Mutations in a minibinder designed against a Bacteroidota/Chlorobiota group ATPase

Target sequence (ATPase, possibly a single domain): MLTKISLSLTVLMFWFAQGFSVQIAQEQSKSTEFKVYGECGMCKTRIENAAKIEGVKSASWDKESQMLKIDFNSTLVKLTDIHKNIAKVGHDTDKEKAEDGVYKKLPPCCKYERP

Starting binder sequence (94 residues): SELEAILIQIELILINIAGIIARQELIEKMKRHYRRYKREYEEEERRGGDRRELEEEERELREIERAIRAYEAANRINKAILIIQIILLIIALA

Predicted complex (target, then binder):
Amino acid sequence: MLTKISLSLTVLMFWFAQGFSVQIAQEQSKSTEFKVYGECGMCKTRIENAAKIEGVKSASWDKESQMLKIDFNSTLVKLTDIHKNIAKVGHDTDKEKAEDGVYKKLPPCCKYERP
Amino acid sequence: SELEAILIQIELILINIAGIIARQELIEKMKRHYRRYKREYEEEERRGGDRRELEEEERELREIERAIRAYEAANRINKAILIIQIILLIIALA
């Protein structure tokens, strides 16, 4: 009897704690899409790896549209830092330009036409 | 069975503890990001940066601060619940 009552109360408190915590945990995830210049599948890997810094949940670049789709936690990372990190590896975005020296060191298949 | 009920209660306590630890780690990450972002904001402000951009950055900083406070509140509540869960486990063992 006492054990069943204790279990019932513990389960109710667990449900309350979980519901409350889930409600608080929501609002940090943002989705956005921006252009990243590239040519090939090697570019896709390079761009996506550069985008996946702390706070980025997923990054998917499409070579046909040249759009990078990104899900990130806005309380952990700024969008401009994501752009800057992509530019650091040689790929221009619509907001940040790669250094000429880094661009020139890209593999030949990754030498996209710069805007 | 009483044994099964006790084992379930122990499992729920362990899950709560793991949740508290995970939330604390996230809080620390958010605080590091906030401090770095705030320093960058203050440097831009001293240099007379674009007012519209600074206002947007200030709003983002407030959002991060609110998220930190919300997570800290959640941890306080879950720690209180953890104490009650432990008391209920002790009662169940008597």

The target site comprised a largely hydrophobic helical stretch from T3 to I24, the residues following it up to K30, and a patch formed by E54, the S74–K78 loop and D81. Two binder helices lay against it. All structures and binding effects described here came from computation, not experiment. Each variant was built on and compared with the template, the best design up to that point. Residues belong to the binder unless assigned to the target.

1. Q9Y replaced a helix 1 glutamine that hydrogen-bonded to target S6 and the L7 backbone and lay against target T10. In silico, the mutation left affinity about unchanged, and it was not kept. Tyrosine touched only target L7; its ring may have made up for the lost polar contacts.

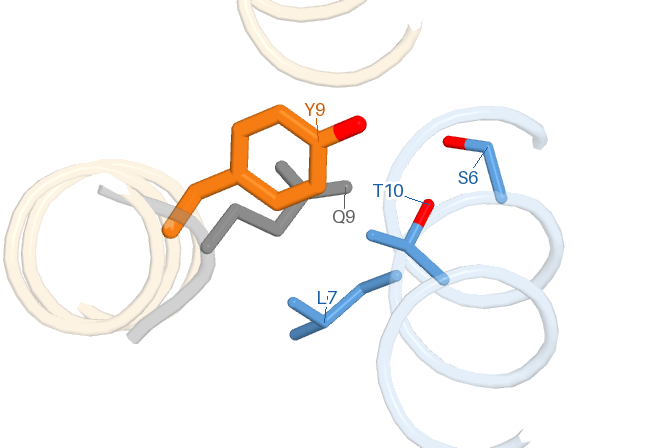
Q9Y beside target S6, L7 and T10, with the old side chain in gray, the new one in orange and target residues in blue. Each close-up shows one of several predicted models, with close polar atoms joined by dashes; only those that persist from model to model count as bonds in the text.

2. I15V shortened a helix 1 side chain resting on target F14. The binder was predicted to be neither tighter nor looser, and the template stood. Valine still reached target F14, suggesting that the extra carbon of isoleucine added little.

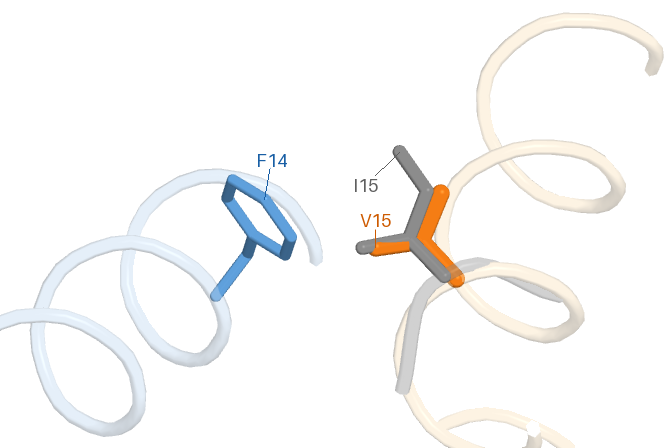
I15V beside target F14.

3. N78T altered a helix 2 residue that only grazed target A17 and S21. The modelled variant gripped the target about as tightly as the template and was set aside. Threonine just brushed target A17, so one marginal contact had apparently replaced another.

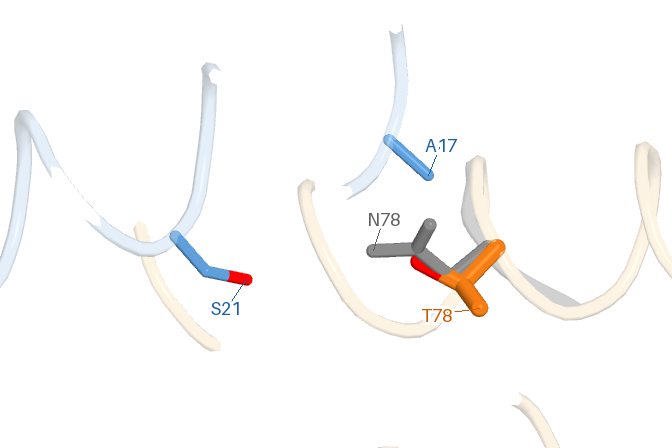
N78T beside target A17 and S21.

4. H33F replaced a helix 1 histidine that lay against target T75, L76 and V77 and hydrogen-bonded to the L76 backbone. The computed complex appeared more stable, and this variant became the template. Phenylalanine gave up the hydrogen bond but covered the same residues plus target K78, while A74 gained contact with target F20. A larger, nonpolar ring probably suited the loop's hydrophobic side chains better.

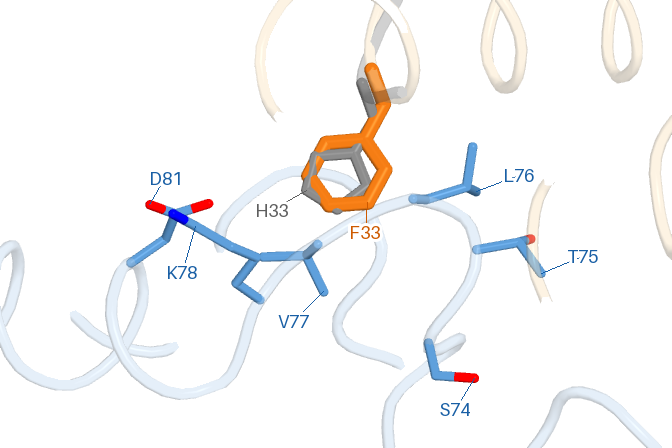
H33F beside target residues S74 to K78 and D81.

5. A5E placed an acid on helix 1 where alanine touched target L7. Affinity was estimated to be close to the template's, and the mutation was dropped. Glutamate hydrogen-bonded to target T3 and lay against target K4 and L7, but Q9 lost contact with target T10, possibly cancelling any gain.

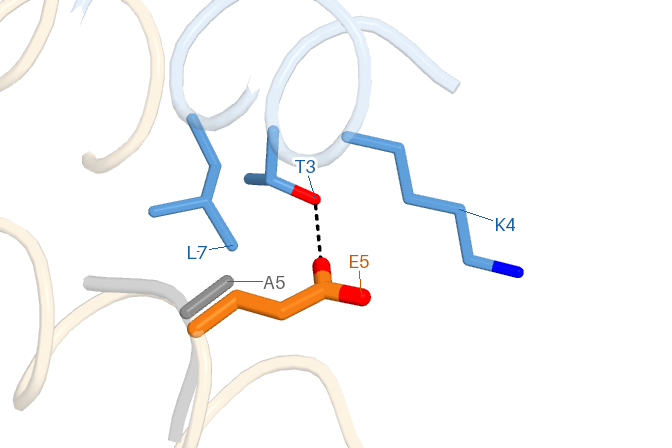
A5E beside target T3, K4 and L7.

6. I8L and E63D were made together. I8, in helix 1, rested on target L7, and E63, in helix 2, formed a salt bridge with target K30. In silico, the pair had little effect on affinity, and neither was kept. Leucine maintained the hydrophobic contact, whereas the shorter aspartate made no lasting one, suggesting that this salt bridge was dispensable.

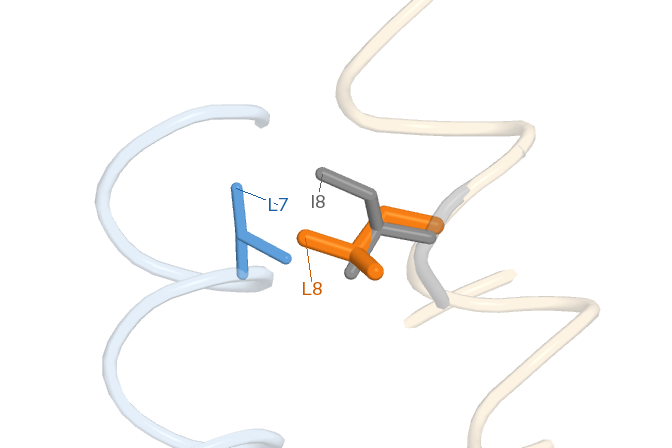
I8L beside target L7.

7. E2S and E40A removed two helix 1 glutamates, the first touching target T3 and the second forming a salt bridge with target K78. The binder was predicted to be far looser, and the template stood. Serine only skimmed target T3, and alanine had no stable contact. The salt bridges from R36 to target D81 and from E63 to target K30 also vanished. Disrupted charge pairing was a plausible cause, although the two mutations were not separated.

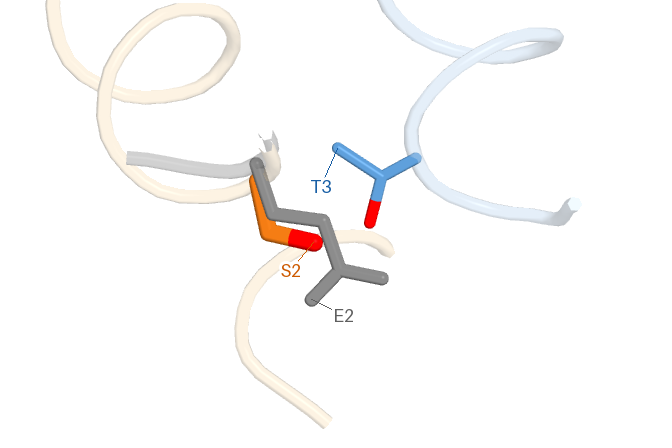
E2S beside target T3.

8. L12I changed the branching of a helix 1 side chain seated against target T10, V11 and F14. The modelled variant held the target about as tightly as the template and was not adopted. Isoleucine touched the same residues, as might be expected of an equally hydrophobic isomer, though Q9 lost its hydrogen bond to the target L7 backbone.

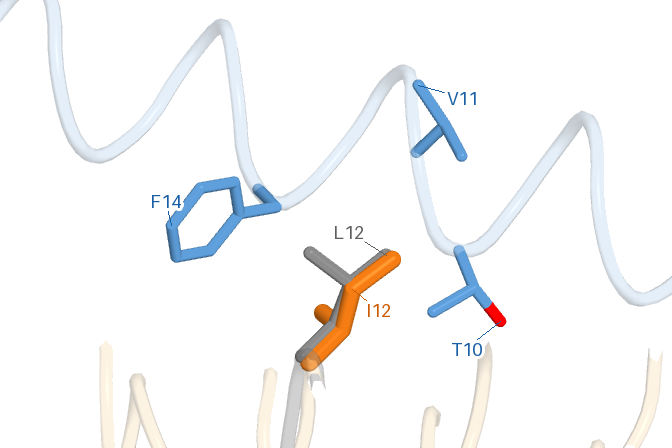
L12I beside target T10, V11 and F14.

9. E40M put an uncharged side chain of similar length in place of the glutamate paired with target K78. The computed complex appeared less stable, and E40 was retained. Methionine found no lasting partner, and the bridge from E63 to target K30 was again lost. Together with variant 7, this suggested that position 40 needed its negative charge.

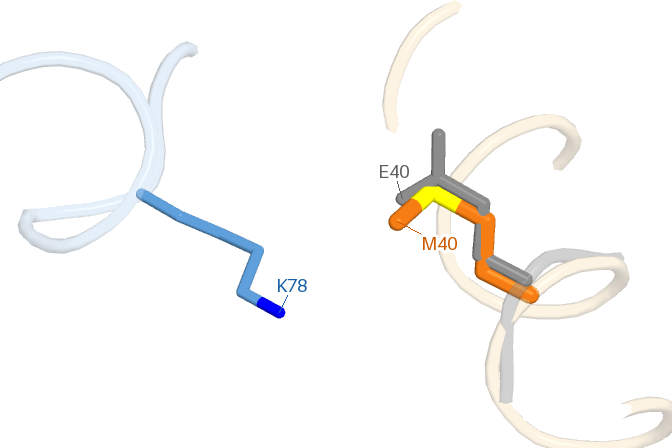
E40M beside target K78.

10. I81A trimmed a helix 2 side chain lying against target M13. Affinity was estimated to be higher, and this variant became the template. Alanine still touched target M13. Elsewhere, Q9 gained a hydrogen bond to target T10 and Y71 met target A25, while some polar contacts, including the E63 bridge, disappeared. Less bulk may have let the helices settle more favorably, although the local contacts did not explain the gain.

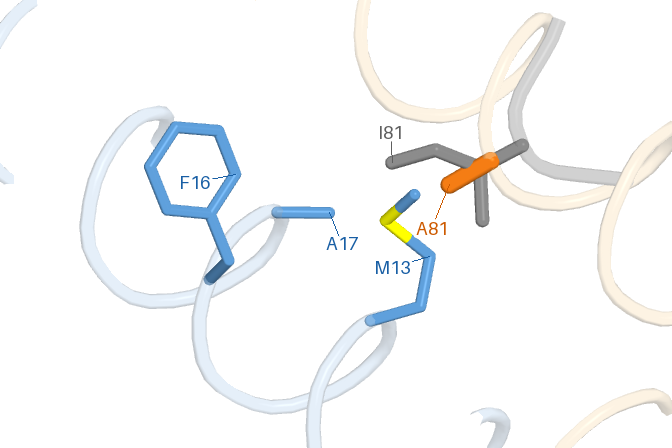
I81A beside target M13, F16 and A17.

11. R32V removed a helix 1 arginine that made only glancing contact with target E54. In silico, affinity hardly changed, and the mutation was not kept. Valine made no persistent contact, and E63 regained its bridge to target K30. Despite its complementary charge, the arginine had probably contributed little.

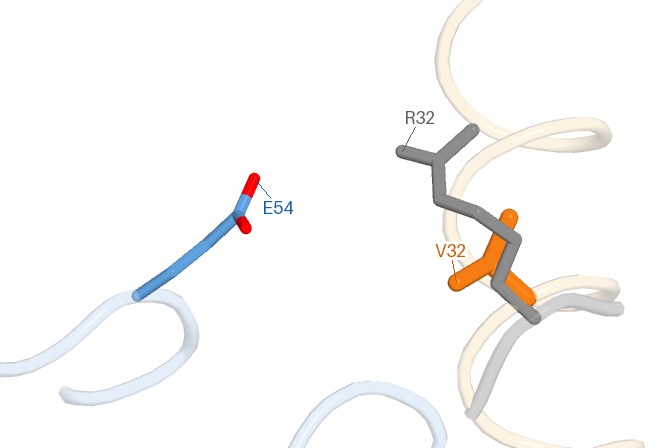
R32V beside target E54.

12. E2L and I77M were combined. E2 touched target T3, and I77, in helix 2, rested on target A17 and F20. The binder was predicted to be looser, and both were discarded. Leucine still touched target T3, while methionine lay against target F16 and F20. A5 lost target L7, and Q9 its hydrogen bond to target T10. Helix 1 may have been less well seated, but neither mutation could be singled out.

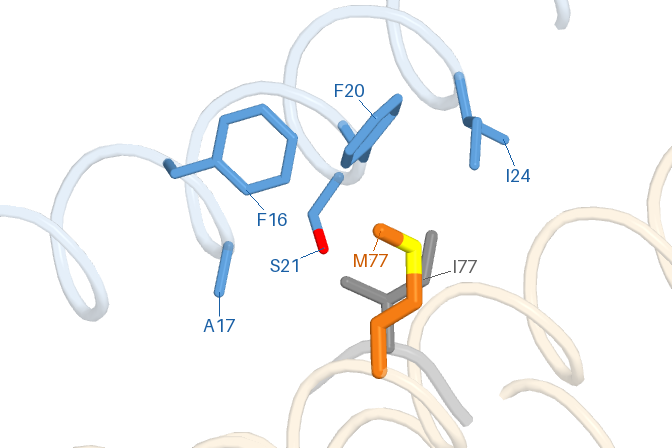
I77M beside target F16, A17, F20, S21 and I24.

13. K29E reversed the charge of a helix 1 lysine that lay against target E54 and formed a salt bridge with it. The modelled variant gripped the target less tightly, and K29 was retained. Glutamate touched target L76 but remained near target E54, so repulsion had probably replaced attraction.

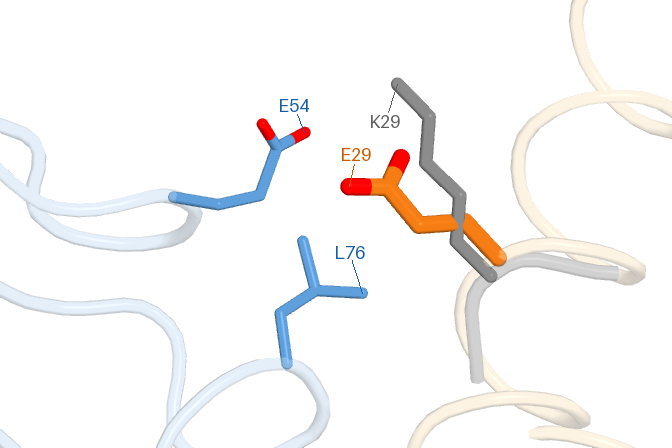
K29E beside target E54 and L76.

14. L12I was paired with Q85L. L12 sat against target T10, V11 and F14, while Q85, in helix 2, only grazed target T10 and F14. The computed complex appeared more stable, and both mutations entered the template. I12 kept target T10 and F14, and L85 nestled against target T10 and M13. Backbone hydrogen bonds also formed from A74 to target S21 and from A92 to target T3. Because L12I alone had been neutral on an earlier template, added hydrophobic contact at position 85 was the likelier cause, though Q85L was never tested alone.

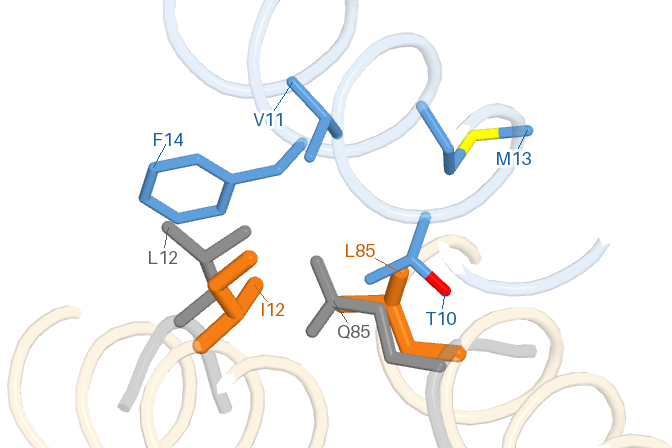
L12I and Q85L beside target T10, V11, M13 and F14.

15. Q9G and L88I were made together. Q9 hydrogen-bonded to target S6 and T10 and touched target L7; L88, in helix 2, lay against target L9 and T10, with a backbone hydrogen bond to target S6. Affinity was estimated to be lower, and the template stood. Glycine made no lasting contact, isoleucine kept only target T10, and E2, A5 and I8 lost their packing against the target. Glycine's missing side chain and poor helix propensity may have loosened this end, though L88I could also have contributed.

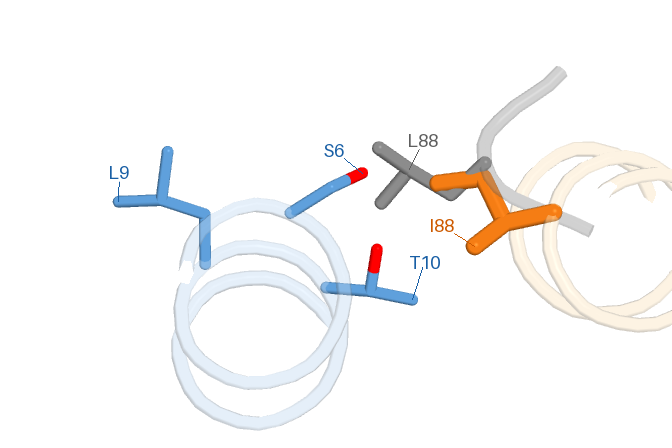
L88I beside target S6, L9 and T10.

16. I84Q put a polar side chain where helix 2 rested on target M13. In silico, the mutation lowered affinity, and it was not kept. The binder shifted on the target, with glutamine hydrogen-bonding to target S6 and T10, and E2, A5 and I8 losing their packing contacts. The new hydrogen bonds apparently did not repay the loss of hydrophobic contact.

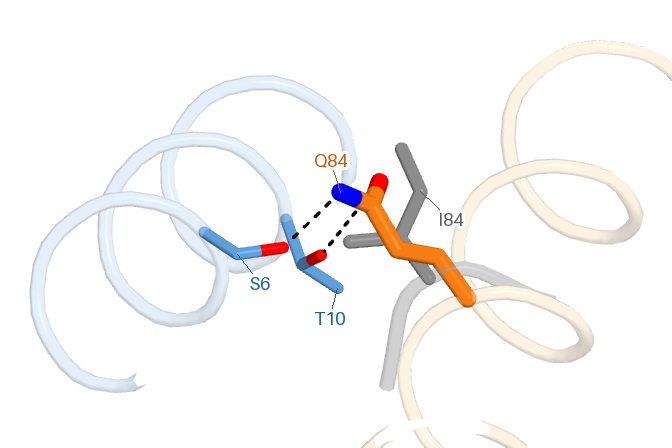
I84Q beside target S6 and T10, with the template superimposed on the variant's pose.

The best design was variant 14, carrying L12I, H33F, I81A and Q85L. It was predicted to bind far better than the starting design, with a confidently modelled interface.

Final binder sequence: SELEAILIQIEIILINIAGIIARQELIEKMKRFYRRYKREYEEEERRGGDRRELEEEERELREIERAIRAYEAANRINKAALIILIILLIIALA

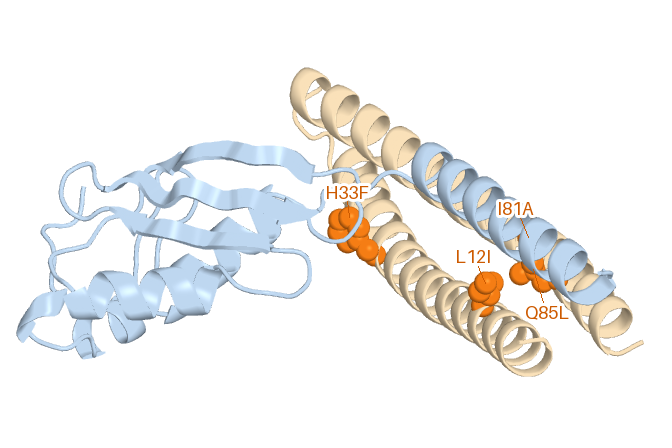
The final complex, with the target in pale blue, the binder in pale orange and the side chains differing from the start as orange spheres.

Overall, the predictions favored a nonpolar face against the target's T3–I24 helical stretch: aliphatic residues at 12 and 15 on target F14, and isoleucine at 84, probably leucine at 85 and a small alanine at 81 around target M13. Q9 and L88 were best left in place near target S6 and T10, although tyrosine was tolerated at 9. At the other patch, they favored phenylalanine at 33 against the target T75–K78 loop, a positive charge at 29 for target E54 and a negative charge at 40 for target K78. The substitutions tried at 5, 8, 32, 63 and 78 mattered little. The changes to avoid were an acid at 29, an uncharged residue at 40, a polar residue at 84 and, less certainly, glycine at 9.